# Antibody contacts along the helices of S100-A11

Protein S100-A11 from Muroidea poses a problem of mixed chemistry. Its mostly helical site sets nonpolar side chains beside lysines, arginine and glutamines, so an antibody must cover greasy surface without stranding polar groups. All structures and binding outcomes here come from computation, and none is an experimental finding.

The target sequence is: MPTETERCIESLIAVFQKYSGKDGNNTQLSKTEFLSFMNTELAAFTKNQKDPGVLDRMMKKLDLNCDGQLDFQEFLNLIGGLAIACHDSFIQTSQKRI

The starting antibody Fv is: VH: QVQLQESGAEVMKPGASVKISCKATGYRLLFYRTEWMKQRPGGGLEYIGEIYDFFDIEYYNEKFKGKATFTADTSSNTAYMQLSSLTSEDSAVYYCARGGQGLAYWGQGTTLTVSS VL: DIELTQSPATLSVTPGDSVSLSCRASQSIGTNLHWYQQKSHEPPRLLIKYASTRESGIPSRFSGSGSGTDFTLSINSVETEDFGMYFCGQLNEGSGTFGGGTKLEIK

In silico complex, binder last:
């Protein structure tokens, strides 16, 4: 049986493939697919952004090979960046409630 | 290992501009806030502001708006602070630090001297 | 704007003494308060984060307490390497304040 961590990894792979496959190339996310992913799976985060251009700039910063698309490694960098931010917010909130 | 290396000491004339660099190693600067502080001789620390490159966010303490400008270069993993219209009041040591969960990692400091 | 007031400004002690340093915030900041040590010609060193959590590698003789507006850094049995400046600080998404510092010096 897969461990909890293994299930999380499988879910990330599944989510990436779900959104990357819409344009027929399931190894990369296009800009359209990236925006669809952000607005659907991370809607709460997306609604908090004040600048409409921030997602476009974020994608450009994640696009290591500058091909206008995100591969799975670049997708994981996005997830990692968000996890770092959420973890820091969780720690600060927990400390403030004391 | 996590390290922040700042650019070397600067001697500048009033009215000039200077750009201080902060090169991060051991982590991706993109995913962390970079905090900037000022310390005058014998004085306490002042918070200048921060850049959070991942979210394209910059915050400036009101005292330093118009004085300090932050940028970052993802490819060189380096943050920058530019100080404009220098006066003798800008003479100080400037620190960068990695933000989050306190400030555990600091640059070595950049001494700026502004004199006629 | 949050102000941090440290006291005393100078604390003269003999190695082996136990001391307490105070930091008071102008409004409640929960436990969002950090303590730093700074020696001459060096950057600050994080000692205590979030009021009471000791940073990795910091000796157990350092401890922090408090919440809200009143915070204390305690040093049990001061060692010669502990002399220097101590700052409290708080940082919250684009804002930050440091106290004026307490100088810990040899009597």
């Amino acid at each position: 049986m897969p461990t909890e961590t293994e299930r999380c990894i499988e879910s990330l792979i599944a989510v990436f493939q779900k959104y990357s496959g819409k344009d027929g190339n399931n190894t990369q996310l296009s800009k359209t697919e990236f925006l669809s992913f952000m607005n659907t799976e991370l809607a709460a985060f997306t609604k908090n952004q004040k600048d409409p251009g921030v997602l476009d700039r974020m994608m450009k910063k994640l696009d290591l090979n500058c091909d206008g698309q995100l591969d799975f490694q670049e997708f994981l960098n996005l997830i990692g960046g968000l996890a770092i931010a959420c973890h820091d917010s969780f720690i600060q909130t927990s400390q403030k409630r004391i | 290992q996590v390290q922040l290396q700042e650019s070397g000491a600067e001697v500048m004339k009033p009215g000039a501009s200077v750009k201080i660099s902060c090169k991060a190693t051991g982590y991706r600067l993109l995913f962390y806030r970079t905090e900037w502080m000022k310390q005058r001789p014998g004085g306490g620390l002042e918070y200048i502001g921060e850049i959070y490159d991942f979210f394209d966010i910059e915050y400036y303490n009101e005292k330093f708006k118009g004085k300090a400008t932050f940028t970052a270069d993802t490819s060189s993993n380096t943050a920058y602070m530019q100080l404009s219209s220098l006066t003798s009041e800008d003479s100080a040591v400037y620190y960068c630090a990695r933000g989050g969960q306190g400030l555990a990692y600091w640059g070595q400091g950049t001494t700026l001297t502004v004199s006629s | 704007d949050i102000e941090l007031t440290q006291s005393p400004a100078t604390l003269s002690v003999t190695p082996g003494d136990s001391v307490s340093l105070s930091c008071r915030a102008s409004q409640s900041i929960g436990t969002n308060l950090h303590w730093y040590q700074q020696k001459s010609h060096e950057p600050p060193r994080l000692l205590i984060k979030y009021a009471s959590t000791r940073e990795s590698g910091i000796p157990s003789r350092f401890s922090g307490s408090g919440s809200g507006t009143d915070f204390t850094l305690s040093i049990n049995s001061v060692e010669t390497e502990d002399f220097g400046m101590y700052f409290c600080g708080q940082l919250n998404e684009g804002s930050g304040t440091f106290g004026g510092g307490t100088k810990l010096e040899i009597k």

Numbering runs sequentially along each chain, not by an antibody convention. Initially, heavy-chain F31, F54 and F55 cover a nonpolar patch around target M58, L62, G81 and L82. Heavy-chain D53 and D56 pair with a basic rim formed by target R57 and K61, while the light chain meets the C-terminal end. Each candidate is compared with the working design, the best so far.

## The C-terminal end and CDR-H2

The first candidate changes N to L at light-chain position 32, in CDR-L1, where asparagine only grazes target K96. The edit is predicted to improve binding and enters the working design. Leucine rests against target Q92, Q95 and K96, and light-chain T31 trades its packing on Q95 for a backbone hydrogen bond. These polar target residues have hydrocarbon stems, which probably suit a nonpolar partner.

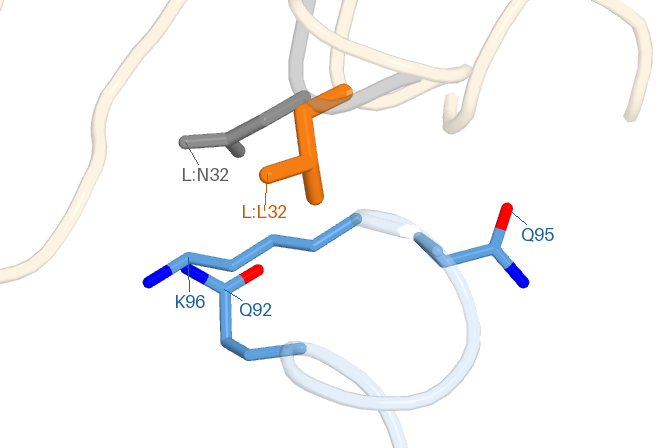
Light-chain N to L at position 32 beside target Q92, Q95 and K96, with the old side chain gray, the new one orange and the target blue. Throughout, dashed lines are the polar contacts of just the one model drawn; the text counts only contacts that most of the models share.

In CDR-H2, a candidate changes Y to S at heavy-chain position 52, where tyrosine just brushes target A85. It scores far below the working design, and no reliable pose emerges. So small a contact does not explain the loss; the ring may support the loop's shape.

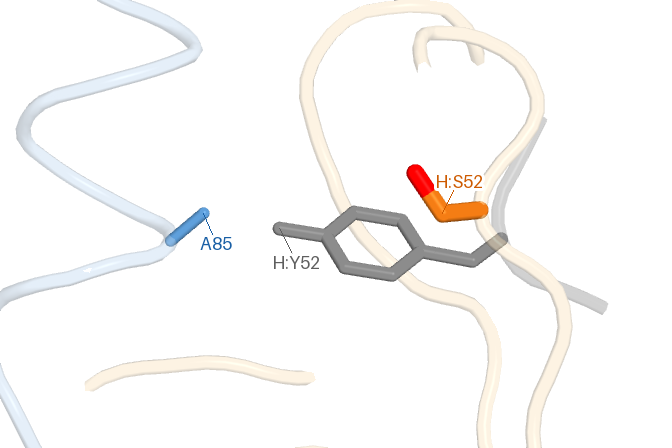
Heavy-chain Y to S at position 52, near target A85.

Nearby, F to I at heavy-chain position 54 replaces a ring lying against target M58, L62, L78, G81 and L82. This is predicted to be severely damaging, and the complex cannot be placed with confidence. Isoleucine is still nonpolar, so its shape, branched next to the backbone, may be the difficulty.

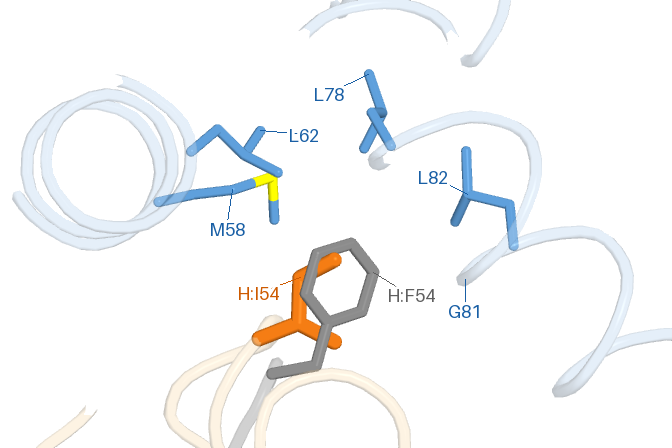
Heavy-chain F to I at position 54, with target M58, L62, L78, G81 and L82.

Changing L to D at light-chain position 32 puts a charge where leucine meets target Q92, Q95 and K96. Predicted affinity decreases. Aspartate keeps no stable contact, the pose moves, and light-chain T31 loses its backbone-to-backbone bond with Q95. Despite the nearby lysine, a short carboxylate seems a poor substitute for nonpolar cover.

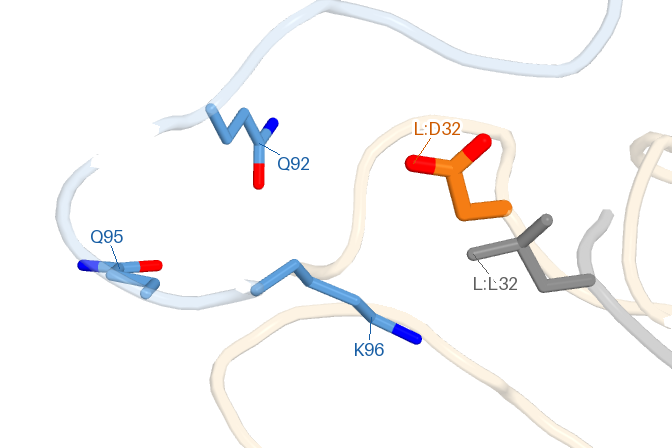
Light-chain L to D at position 32, with target Q92, Q95 and K96.

## The nonpolar patch and target Q95

One candidate combines two heavy-chain edits, F to Q at position 31 in CDR-H1 and F to L at position 54. The first ring touches target L62, N77 and G81, and the second spans M58, L62, L78, G81 and L82. The pair is predicted to stabilize the complex, and both edits are carried forward. Glutamine hydrogen-bonds to the backbone of N77 and lies against G81 and I84, while leucine covers L62 and G81. Heavy-chain framework residue T74 also reaches target K61. The new hydrogen bond and a less crowded patch may both help, but neither edit can be credited alone.

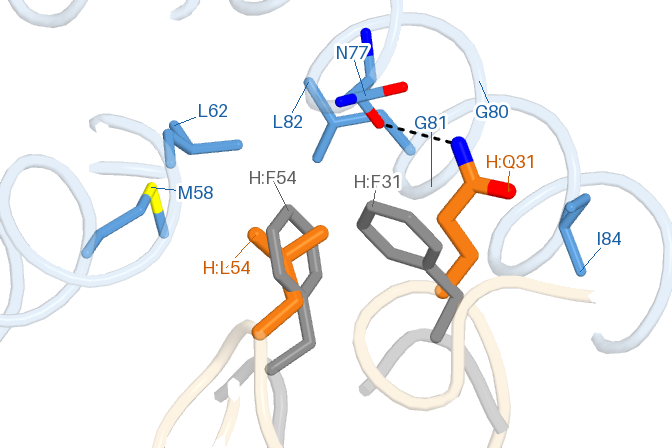
Heavy-chain F to Q at position 31 and F to L at position 54, with target residues including L62, N77, G81 and I84.

The edit T to R at light-chain position 31 replaces a residue that hydrogen-bonds to target Q95 and touches I98. Predicted affinity increases, and arginine joins the working design. It retains the backbone-to-backbone and side-chain bonds with Q95 and packs against both Q95 and I98. Light-chain Y50 gains a hydrogen bond to target Q92. Extra reach probably matters more than charge, since no salt bridge appears.

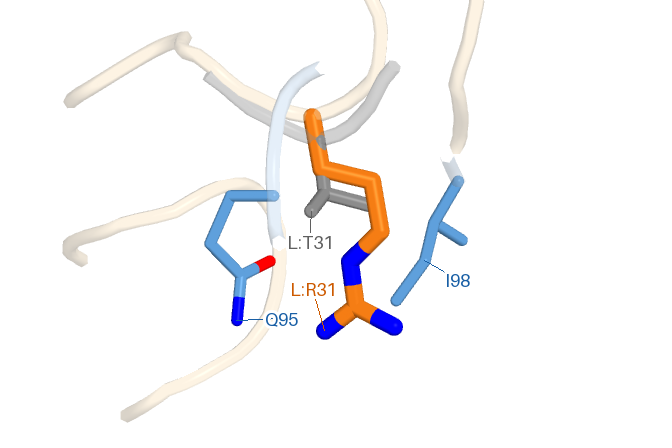
Light-chain T to R at position 31, beside target Q95 and I98.

At heavy-chain position 31, Q to S shortens the side chain that bonds to the target N77 backbone and touches G81 and I84. The edit is predicted to impair binding greatly, leaving no trustworthy pose. Serine can donate a hydrogen bond, but probably cannot reach as far or cover the same surface.

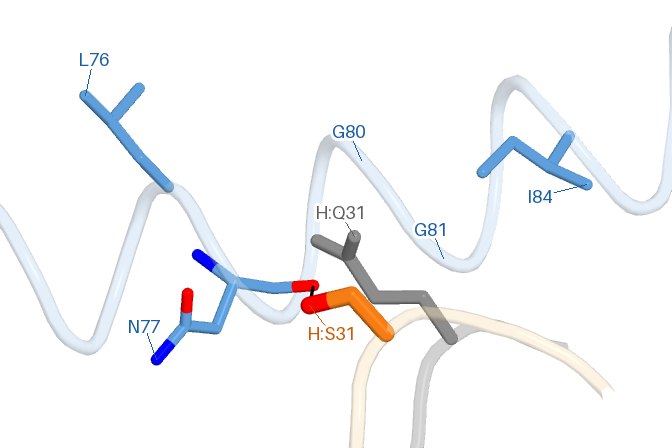
Heavy-chain Q to S at position 31, near target N77, G81 and I84.

## The basic rim and neighboring helices

Another candidate pairs D to Y at heavy-chain position 56 with G to L at light-chain position 30. The aspartate forms salt bridges with target R57 and K61, while the glycine skims Q95, K96 and I98. Together they are predicted to destabilize the complex strongly. Tyrosine bonds to the R57 backbone and lies along R57, M58 and K61, and leucine touches K96. Although other contacts appear too, those salt bridges vanish, as do backbone bonds from heavy-chain D53 to K61 and light-chain R31 to Q95. Lost charge pairing is a plausible cause, but either edit could be responsible.

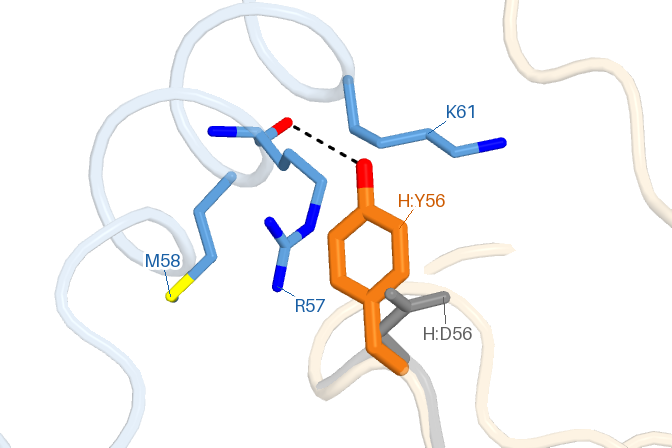
Heavy-chain D to Y at position 56, against target R57, M58 and K61.

With L to A at heavy-chain position 54, a methyl group replaces the leucine covering target L62 and G81. Predicted affinity decreases sharply, with no dependable pose. Alanine likely leaves the patch underfilled. Together with the isoleucine result, this suggests that both volume and shape matter.

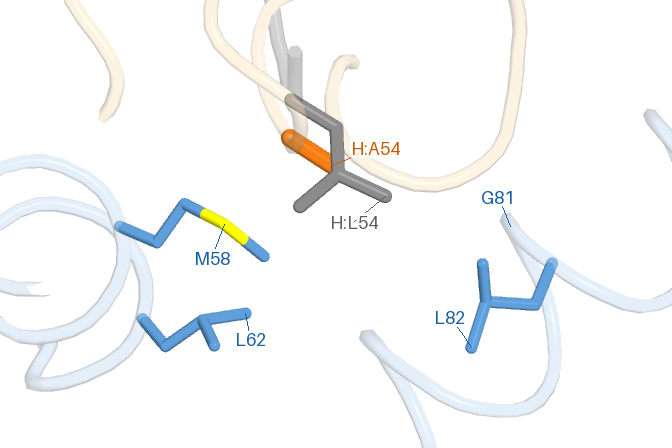
Heavy-chain L to A at position 54, with target M58, L62, G81 and L82.

The next candidate makes Q to Y at heavy-chain position 31 and L to T at light-chain position 32. The outgoing glutamine contacts target N77, G81 and I84, and the leucine contacts Q92, Q95 and K96. It scores far below the working design. Tyrosine touches L62 and bonds to N77, but gives up the backbone bond and the packing on G81 and I84. Threonine reaches only Q92, and heavy-chain F55 loses target A85. Poorer fit at either position could account for the result.

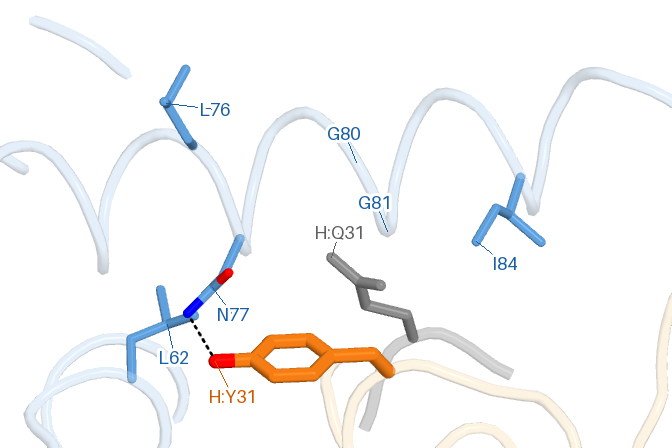
Heavy-chain Q to Y at position 31, with target residues including L62, N77, G81 and I84.

## Around target Q92, K96 and N77

Two light-chain edits come together as G to R at position 30 and L to R at position 91, in CDR-L3. Glycine lightly touches target Q95, K96 and I98, and the leucine's backbone bonds to Q92. The combination is predicted to be highly damaging. Light-chain R30 bonds to the backbone of target S94 and Q95 and packs on Q95 and K96, but R91 finds no lasting partner. Heavy-chain R33 gains a salt bridge with target D88, while light-chain R31 loses its backbone bond and packing with Q95, and heavy-chain Q31 loses I84. The arginines may displace established contacts, though their effects cannot be separated.

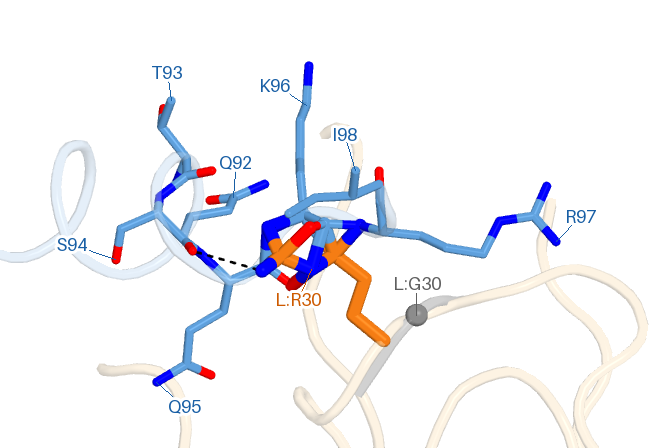
Light-chain G to R at position 30, alongside target residues Q92 through I98.

Changing L to Y at light-chain position 32 enlarges the side chain facing target Q92, Q95 and K96. This is predicted to impair binding. The ring touches Q92 and K96 but misses Q95. Light-chain N92 gains a bond to K96, yet light-chain Y50 and L91 lose theirs to target Q92, and R31 stops packing on Q95. The ring's bulk probably disturbs its neighbors.

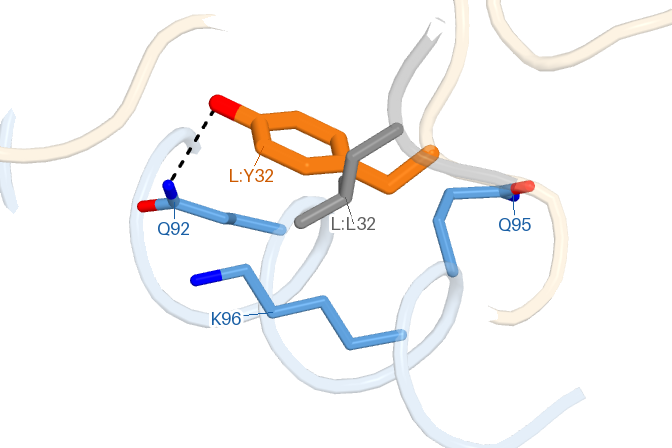
Light-chain L to Y at position 32, with target Q92, Q95 and K96.

At the same light-chain position 32, L to Q offers an amide to those three target residues. The candidate scores below the working design. Glutamine bonds to the Q92 backbone and packs on Q95 and K96, but the bond from light-chain Y50 to Q92 disappears. Across the variants here, a medium-sized nonpolar side chain seems to fit best.

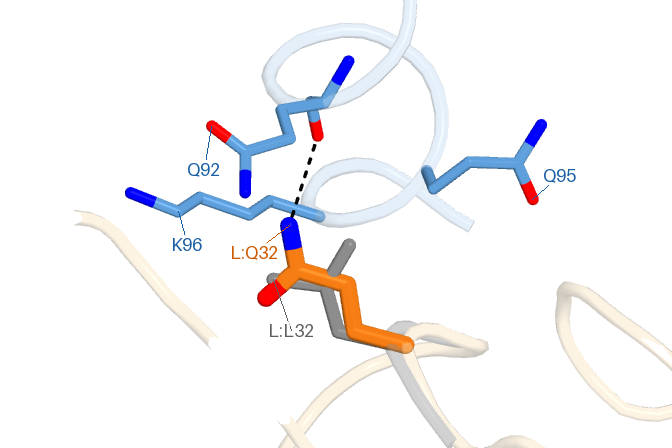
Light-chain L to Q at position 32, with target Q92, Q95 and K96.

The edit Q to G at heavy-chain position 31 removes the side chain contacting target N77, G81 and I84. It is predicted to destabilize the complex greatly, and no convincing pose results. As with serine, lost reach is a likely reason, and glycine may also loosen the loop.

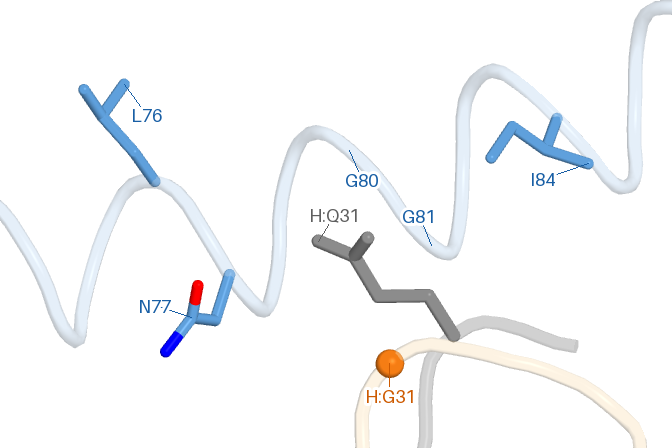
Heavy-chain Q to G at position 31, near target N77, G81 and I84.

A further light-chain candidate combines R to F at position 31 with N to Q at position 92. Arginine bonds to target Q95 and packs on Q95 and I98, while asparagine grazes target Q92 and K96. The pair is predicted to be tolerated, scoring about level, and the working design stays unchanged. Phenylalanine keeps the backbone bond and packing with Q95 but loses the side-chain bond and I98. The new glutamine bonds to K96, while light-chain Y50 releases target Q92. These gains and losses may cancel.

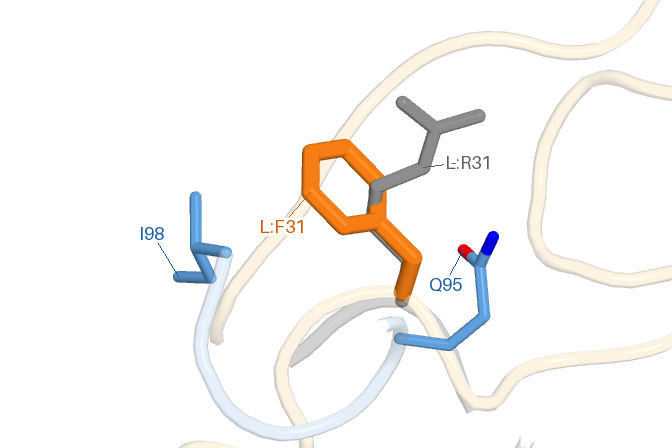
Light-chain R to F at position 31, beside target Q95 and I98.

## The whole interface

The best design carries heavy-chain Q31 and L54 with light-chain R31 and L32. It scores far above the start, and its interface is predicted with confidence.

Its sequence is: VH: QVQLQESGAEVMKPGASVKISCKATGYRLLQYRTEWMKQRPGGGLEYIGEIYDLFDIEYYNEKFKGKATFTADTSSNTAYMQLSSLTSEDSAVYYCARGGQGLAYWGQGTTLTVSS VL: DIELTQSPATLSVTPGDSVSLSCRASQSIGRLLHWYQQKSHEPPRLLIKYASTRESGIPSRFSGSGSGTDFTLSINSVETEDFGMYFCGQLNEGSGTFGGGTKLEIK

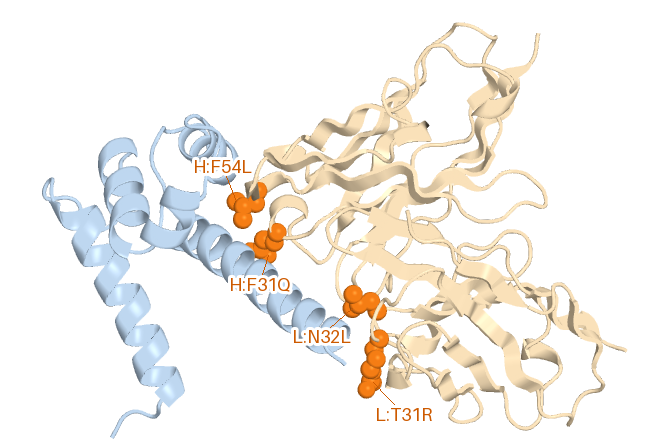
The final complex, with the target pale blue, the binder pale orange and side chains that differ from the start as orange spheres.

On the nonpolar patch, the predictions favor substantial, well-shaped side chains: heavy-chain L54 over target L62 and G81, with heavy-chain Q31 long enough to bond to the N77 backbone. Heavy-chain F55 covers target F45, L82 and A85, though it is never varied. At the rim, the favored design keeps acidic heavy-chain D53 and D56 facing target K61 and R57.

At the C-terminal end, the predictions favor leucine at light-chain position 32 and a long side chain at 31 that preserves the backbone bond to target Q95. Light-chain Y50 and L91 bond to target Q92, and light-chain E93 pairs with K96.

They disfavor very small residues at heavy-chain positions 31, 52 and 54, isoleucine at 54, and charged, polar or bulky replacements for light-chain L32. The paired edits also caution against new contacts that come at the expense of existing salt bridges and backbone bonds.